Q: The target is a cupin domain from Oscillospiraceae, a bacterial family. Its sequence: MPQRMTAEMVAASGVTCNHQEMENGERRFRLLGPDGSGYIRCENPGGPVWENSHLHHTTREFILVQQGPVICAVYRQGKAVLRLLETGDCFCPDPGVPHDLCMGAGAVVHAVKYGSCPAGDWAPSPELDMCVRKLSWEQALQLAEG
The starting design is an antibody Fv, a paired heavy-chain and light-chain variable domain: VH: EVQLVQSGPELKKPGASVKVSCKASGYTFTDDYINWVRQAPGQGLEWMGWIYTGSAFTTYADDFKGRFVFSLDTSVSTAYLQISSLKAEDTAVYYCERYSESSNWGQGTLVTVSS VL: DIQVTQSPSSLSASVGDRVTITCITSTDIATVLNWYQQKPGKVPKLLISGASTLLPGVPSRFSGSGSGTDFTLTISSLQPEDVATYYCLQDLAMPFTFGQGTKVEIK

Structure prediction before any mutation:
């Protein structure tokens, strides 16, 4: 039978487990490597919610939708560009590109952070946040489908 | 009760500077957005830009890049608009607005630029 | 930049009349449009957000409609206290842009 890792074995690996219920109702299950790379499963058990708009200067990010729907946003030339993601879809924002997710009701995504992942690489994006935080799911969906 | 209280009217000569204050109360000032809006006498509303109160990050409409500067003092929950090298065409009422679902406006500050 | 064309620039109507004000945008903005009222000598007040959502305390005679590029503010039965200038604002893309305004007067 495979042995379950103890908390001590996880700690000795240099991997940090950081599992948290977020104020917006999301649940996040984080595995963070000592080199700054990581894995995050995000679950939204409630109604639609925007995450925090941000960018990474060098960290690469790969997001897989296990359970949709999810709307992703990137900031380009003064506006948010939105796309609907369904179950099985992926979203890979380039370093330096502001991005966000609107997690639909019951949505589940997996995020992998890889490449060069230095400390302090995460930055908020007020420009994208100003565009999307006011948007309802219905407005975001209309913009994503238009 | 959310309130934005602006500084009083200003009478200035061309070439001078002015600094309009906008003091917020009744809500958590940081992690929010303040729009600045201009209204010249007898004219419509004109969006000037905004400042993010979490970091003082600013965006200006093209016509307001240069002589117009938004700033903050978060210790007193206050946003500022500074206008340098004043011109007669800067004569207007200047509003601050908390950009939110409820939209809260300051009472406006009349800046008059006259020789 | 998204151009917003508001019409008419002014109108005069009798108490009880149905009043219609339009805003047309140069590109599809879904429903990301607000309506503001500015009574003479007063500060602007948000009436409607998201094209059709009335703010608390706004009389039910006000309604908003539209999606895409064509938007309408309707006052079903004009009252004396509705004398004001009305503005739409697109707040989808920066720079945010106001319509030119519609001055509403009573005959």
């Amino acid at each position: 039978m495979p042995q379950r890792m103890t908390a001590e074995m996880v700690a000795a690996s240099g991997v940090t487990c950081n599992h948290q219920e977020m104020e917006n109702g999301e649940r996040r299950f984080r595995l963070l490597g000592p080199d700054g790379s990581g894995y995050i499963r995000c679950e939204n058990p409630g109604g639609p919610v925007w995450e925090n708009s941000h960018l990474h200067h060098t960290t690469r990010e790969f997001i897989l939708v296990q359970q949709g729907p999810v709307i992703c946003a990137v900031y380009r030339q003064g506006k948010a560009v939105l796309r609907l993601l369904e179950t099985g879809d992926c979203f890979c924002p380039d370093p330096g590109v502001p991005h966000d997710l609107c997690m639909g009701a019951g949505a589940v995504v997996h995020a992998v952070k890889y490449g060069s992942c230095p400390a302090g690489d995460w930055a908020p994006s007020p420009e994208l946040d100003m565009c999307v935080r006011k948007l309802s799911w219905e407005q975001a969906l209309q913009l994503a489908e238009g | 009760e959310v309130q934005l209280v602006q500084s009083g009217p200003e009478l200035k000569k061309p070439g001078a500077s002015v600094k309009v204050s906008c003091k917020a109360s009744g809500y958590t000032f940081t992690d929010d957005y303040i729009n600045w809006v201009r209204q010249a006498p007898g004219q419509g509303l004109e969006w000037m830009g905004w400042i993010y109160t979490g970091s003082a990050f600013t965006t200006y409409a093209d016509d307001f890049k240069g002589r117009f500067v938004f700033s903050l003092d978060t210790s007193v929950s206050t946003a500022y608009l500074q206008i340098s090298s004043l011109k007669a065409e800067d004569t207007a009422v200047y509003y601050c607005e908390r950009y939110s679902e409820s939209s809260n406006w300051g009472q406006g500050t009349l800046v008059t630029v006259s020789s | 930049d998204i151009q917003v064309t508001q019409s008419p620039s002014s109108l005069s109507a009798s108490v009880g009349d149905r009043v219609t004000i339009t805003c047309i945008t140069s590109t599809d903005i879904a429903t990301v449009l607000n309506w503001y009222q500015q009574k003479p000598g007063k500060v602007p007040k948000l009436l409607i957000s998201g094209a059709s959502t009335l703010l608390p305390g706004v009389p039910s005679r006000f309604s908003g409609s539209g999606s895409g590029t064509d938007f309408t503010l309707t006052i079903s039965s004009l009252q004396p206290e509705d004398v004001a200038t009305y503005y739409c604002l697109q707040d989808l893309a920066m720079p945010f842009t106001f319509g030119q305004g519609t001055k509403v007067e009573i005959k």
Each chain is numbered sequentially from its own first residue. How does this design sit on the target?

A: In the model, the heavy-chain covers one end of a target helix. Its Y33, W50, Y52 and F57 gather around the target's P126, with W50 and F57 also reaching E127, and Y33 and W50 reaching M130. Heavy-chain Y99 lies against M130 and K134 and hydrogen-bonds to K134. The light-chain covers the neighboring surface: A30, T31 and S67 meet the target's Q139, Q142 and L143, D91 meets K134, and M94 pairs backbone to backbone with G78. Structures and outcomes alike are computed: each effect is a model's score for the interface, and no experiment has confirmed any of them.

Q: Take heavy-chain D32E first. It keeps the negative charge and lengthens the side chain, next door to Y33. What happens?

A: The predicted effect is neutral, so the template stays as it is. Neither D32 nor E32 makes a steady contact with the target, which fits a change that hardly matters. The only gain is elsewhere, where light-chain M94 now touches the target's G78.

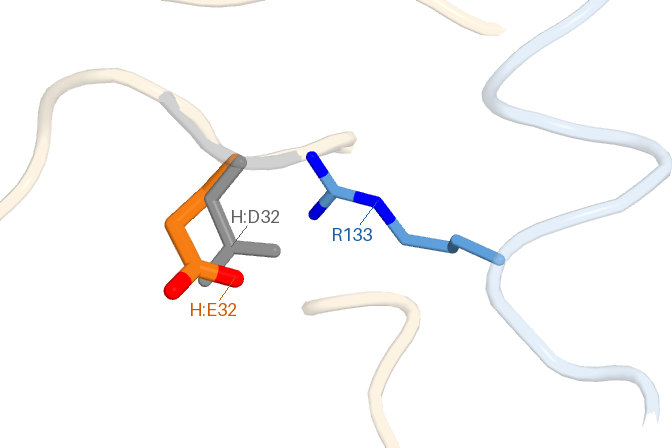
Close-up of heavy-chain D32E, with the old side chain in gray, the new one in orange and the target's R133 in blue. Only one of the repeated predictions is pictured each time, with dashes for its possible hydrogen bonds; some don't hold up in repeat predictions, and the text doesn't count them.

Q: Next is heavy-chain Y99I, in CDR-H3. Tyrosine there touches M130 and hydrogen-bonds to K134. What does isoleucine do?

A: It is predicted to bind more tightly, and the design with I99 becomes the template. I99 keeps the contact with the target's M130 but gives up K134. Light-chain D91 now forms a salt bridge with that lysine. A plausible reading is that a greasy side chain suits M130, while the lysine's positive charge is better answered by an aspartate.

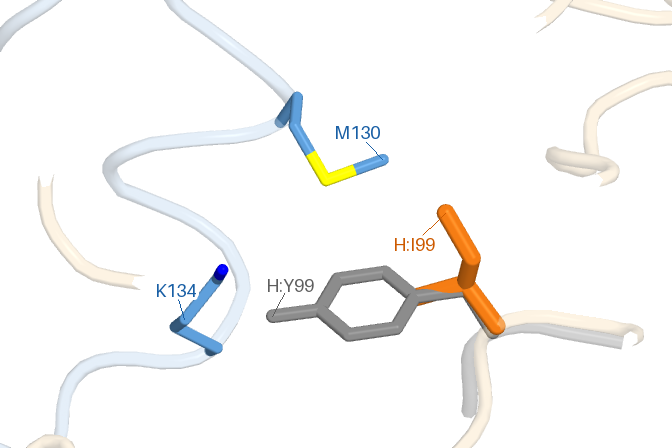
Close-up of heavy-chain Y99I with the target's M130 and K134.

Q: With I99 in place, what about light-chain G50T, in CDR-L2 near the target's Q139?

A: This design ranks far lower in the predictions, and the template is unchanged. The contacts don't explain it: glycine and threonine both make only a marginal approach to Q139. Perhaps the loop needs glycine's flexibility, but that is a guess.

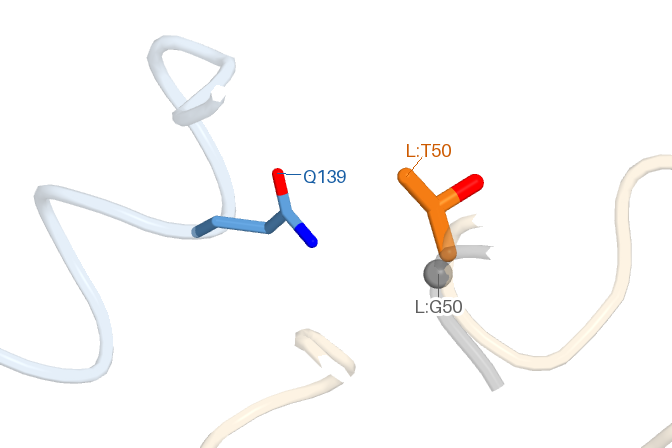
Close-up of light-chain G50T with the target's Q139.

Q: Now two heavy-chain changes together, F57Y + I99Y. One adds a hydroxyl beside P126 and E127; the other restores the original tyrosine in CDR-H3. How does the pair do?

A: It is predicted to impair binding severely, so F57 and I99 both stay. Y57 keeps its neighbors and gains a hydrogen bond to the target's E127, while Y99 regains its bond to K134. In exchange, the salt bridge between light-chain D91 and K134 disappears. Losing that charge pairing may cost more than the new bonds return, though the pair doesn't show how much each change contributes.

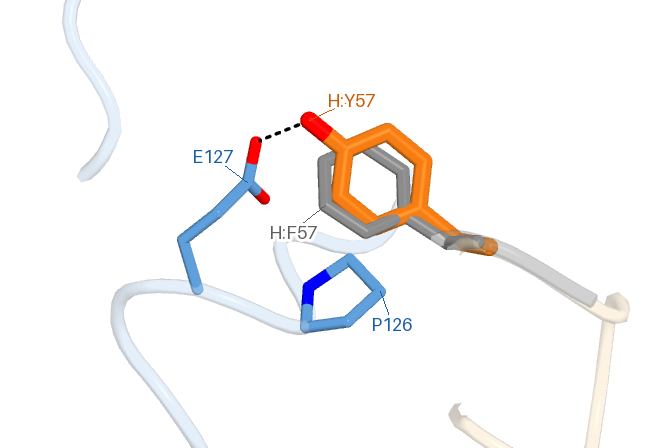
Close-up of heavy-chain F57Y with the target's P126 and E127.

Q: What if position 57 becomes leucine and a light-chain CDR-L1 residue shrinks, as heavy-chain F57L + light-chain I29A?

A: Predicted binding is much weaker, and the template holds. L57 still touches the target's P126 but no longer E127, and A29 loses a faint contact with L143. Both changes trim greasy surface, which may be part of the cause. Which one matters more can't be told from this design.

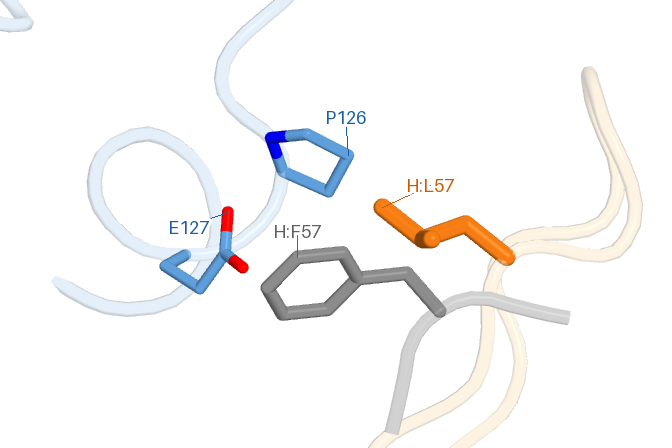
Close-up of heavy-chain F57L with the target's P126 and E127.

Q: Consider two changes in CDR-L3, light-chain M94Y + F96W. M94 lies on the target's Y75 and pairs with the backbone of G78; F96 rests on M130. What do the larger aromatics do?

A: The predicted effect is positive, and both changes enter the template. Y94 keeps the backbone pairing and the contact with Y75, adds contacts with G78 and C131, and its side chain hydrogen-bonds to the backbone of E127. W96 stays on M130, as phenylalanine did. The new contacts are mostly at 94, which hints that tyrosine's mix of ring and hydroxyl helps, but the two changes aren't separated here.

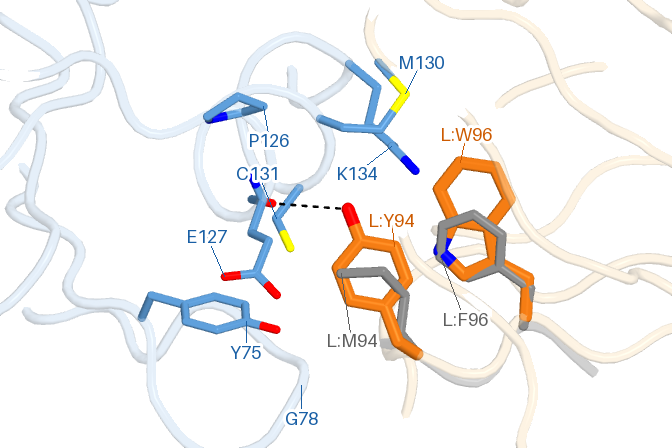
Close-up of light-chain M94Y + F96W with the target's Y75, G78, P126, E127, M130, C131 and K134.

Q: Heavy-chain F57 comes up again, this time alone: F57G removes the whole side chain. What follows?

A: The score barely moves, so predicted binding is about level and the template keeps F57. G57 has no steady contact with the target, whereas F57 touches P126 and E127. Those contacts therefore seem to add little in this setting, perhaps because the ring sits at a forgiving spot. It also makes F57L a less obvious culprit in the earlier pair with I29A, though that design had a different template.

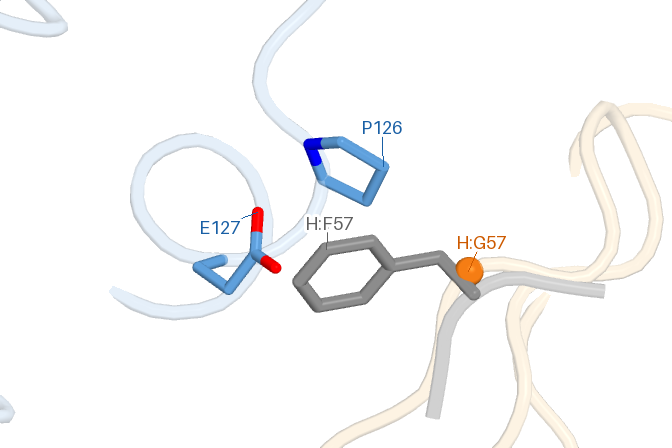
Close-up of heavy-chain F57G with the target's P126 and E127.

Q: Heavy-chain Y33S + S55L changes a central tyrosine in CDR-H1 and a CDR-H2 serine at the edge of P126. What is the result?

A: This design is far inferior by the predicted score, and the template stays. Y33 touches the target's P126, M130 and R133, and hydrogen-bonds to D129 and to the backbone of P126. The model can't place S33 or L55 reliably, so their new contacts are unknown. Serine is too small to replace a tyrosine's reach, a likely factor, but S55L may contribute too.

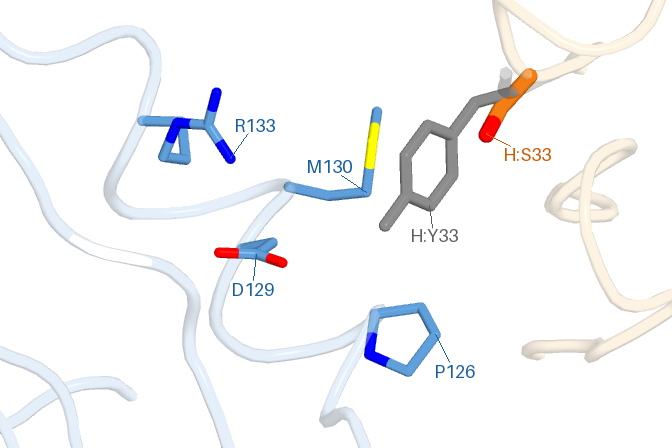
Close-up of heavy-chain Y33S with the target's P126, D129, M130 and R133.

Q: And heavy-chain F57Y + light-chain Y94H, which tries tyrosine at 57 again and swaps the new Y94 for histidine?

A: Much weaker binding is predicted, so neither change is kept. Y57 again gains a hydrogen bond to E127. H94 keeps the pairing with G78 and bonds to the target's Y75, but loses C131 and the bond to the backbone of E127. The smaller, more polar ring may fill this patch less well, although F57Y shares the blame until tested alone.

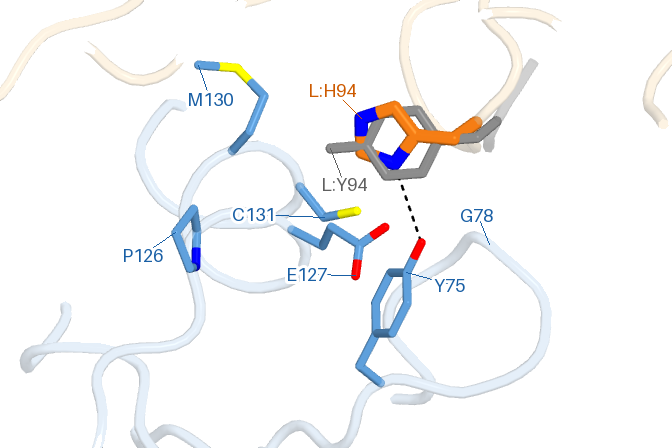
Close-up of light-chain Y94H with the target's Y75, G78, P126, E127, M130 and C131.

Q: How about heavy-chain S55L + light-chain T31K? T31 hydrogen-bonds to the target's Q139 through both its backbone and its side chain.

A: The pair is predicted to bind more weakly, and the template is unchanged. L55 finds a new contact with P124, but K31 keeps only a slight touch on Q139. Trading a small polar side chain for a long charged one probably costs those hydrogen bonds; the share due to S55L is unresolved.

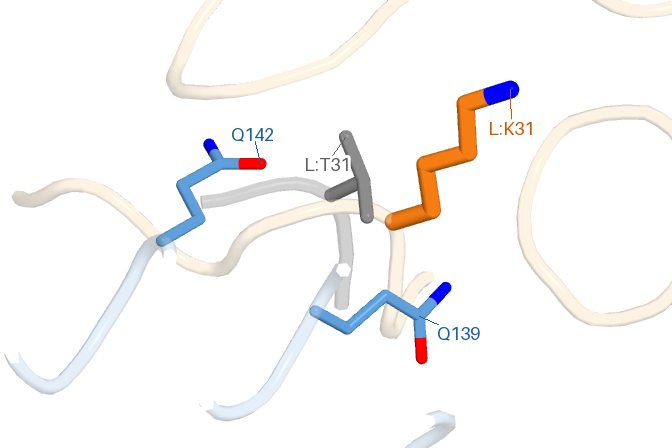
Close-up of light-chain T31K with the target's Q139 and Q142.

Q: Light-chain T31N + V32L makes gentler changes in the same loop. Does the prediction differ?

A: Binding is predicted to be greatly impaired, and T31 and V32 remain. N31 loses both hydrogen bonds to Q139 even though it is polar. L32 gains firmer contact with the target's L135 and L143, which evidently doesn't compensate. The lost bonds are the likelier reason, but the pair leaves that open.

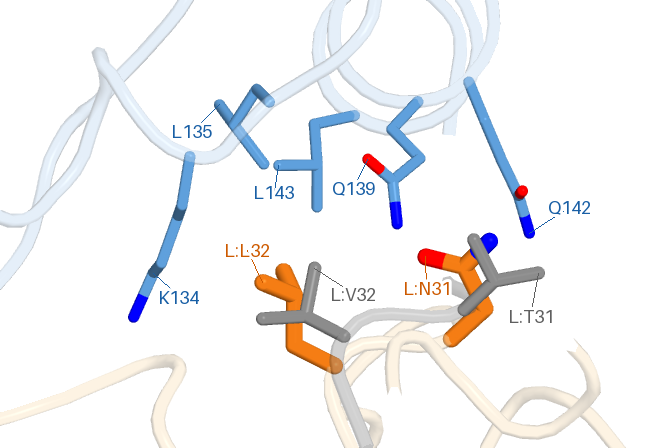
Close-up of light-chain T31N + V32L with the target's K134, L135, Q139, Q142 and L143.

Q: Light-chain Y94L now changes position 94 on its own. Can a greasy, non-aromatic side chain serve there?

A: Not by this prediction: the design ranks far lower, and Y94 stays. L94 keeps the backbone pairing with G78 but loses the contacts with Y75, G78 and C131 and the bond to the backbone of E127. As this is a single change, the loss belongs to position 94, and leucine's lack of a ring and hydroxyl is the natural explanation.

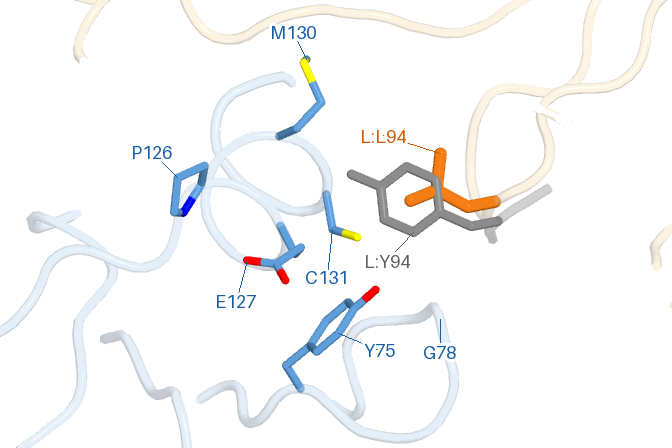
Close-up of light-chain Y94L with the target's Y75, G78, P126, E127, M130 and C131.

Q: Light-chain D28N + A93W removes a negative charge in CDR-L1 and puts a large aromatic in CDR-L3, near K79. What happens?

A: Predicted binding improves, and both changes join the template. W93 lies over the target's K79, A80 and L143, where alanine made only glancing contact, and N28 now touches L143. Heavy-chain T59 gains a hydrogen bond to E127, while Y33 loses its bond to D129. The tryptophan's added surface is a reasonable explanation, but D28N isn't ruled out as a contributor.

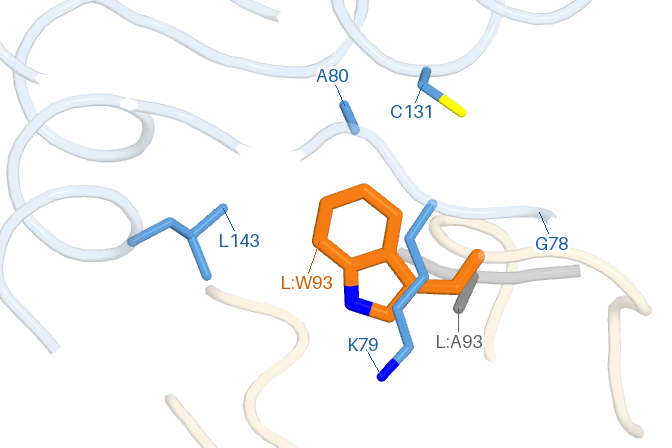
Close-up of light-chain A93W with the target's G78, K79, A80, C131 and L143.

Q: Finally, heavy-chain W50L + S55L. W50 spans P126, E127 and M130. What does leucine do there?

A: The pair is inferior by the predicted score, so the template stands. L50 retains only a weak touch on M130, while L55 reaches P124. T59's bond to E127 also goes. Leucine probably can't cover what the broad tryptophan covers, though S55L again clouds the picture.

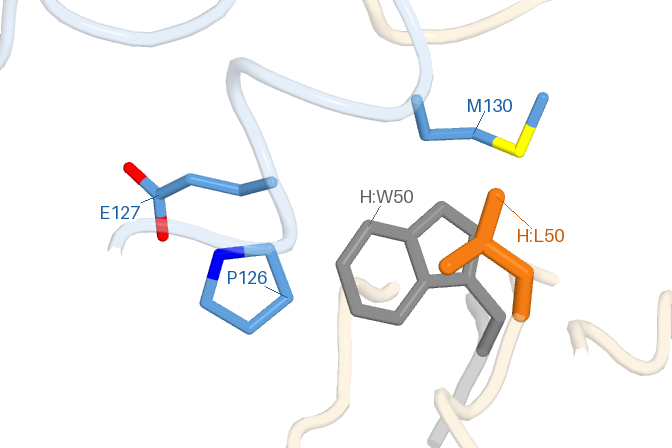
Close-up of heavy-chain W50L with the target's P126, E127 and M130.

Q: Which design is best overall, then?

A: The one carrying heavy-chain Y99I and light-chain D28N, A93W, M94Y and F96W. It is predicted to bind far more tightly than the starting design. Its sequence: VH: EVQLVQSGPELKKPGASVKVSCKASGYTFTDDYINWVRQAPGQGLEWMGWIYTGSAFTTYADDFKGRFVFSLDTSVSTAYLQISSLKAEDTAVYYCERISESSNWGQGTLVTVSS VL: DIQVTQSPSSLSASVGDRVTITCITSTNIATVLNWYQQKPGKVPKLLISGASTLLPGVPSRFSGSGSGTDFTLTISSLQPEDVATYYCLQDLWYPWTFGQGTKVEIK

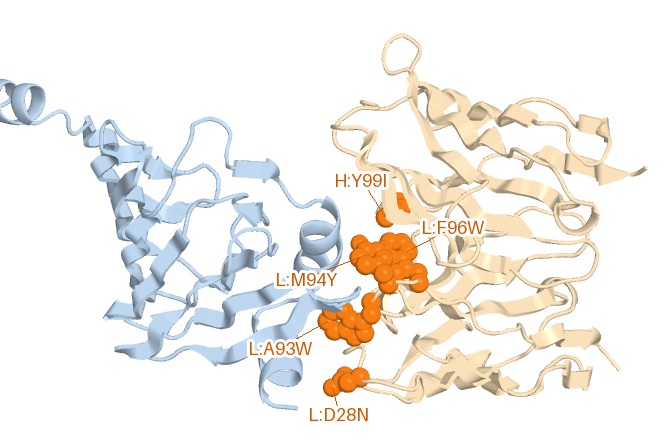
The whole final complex, with the target in pale blue, the binder in pale orange and the side chains that differ from the start as orange spheres.

Q: What does this target want from a binder?

A: The predictions favor broad aromatics around the helix end. Keep heavy-chain Y33 and W50 over P126 and M130; their replacements lose, though only ever alongside S55L. Serine at 55 is the safer choice, since leucine there appears only in losing pairs.

At heavy-chain 99, a greasy isoleucine against M130 is favored over tyrosine, leaving K134 to light-chain D91, whose negative charge suits it. Heavy-chain 57 is tolerant: glycine alone matches phenylalanine, while tyrosine and leucine lose only in combinations.

In the light-chain, Y94 is the clearest lesson. It should offer both a ring and a hydroxyl near Y75, C131 and the backbone of E127, and leucine alone fails to replace it in the predictions. Tryptophans at 93 and 96 look favorable, but each arrives with a partner. Keep the small, polar T31 by Q139, because lysine and asparagine both lose its hydrogen bonds, again in pairs. Leave G50 alone, even though its contacts don't say why.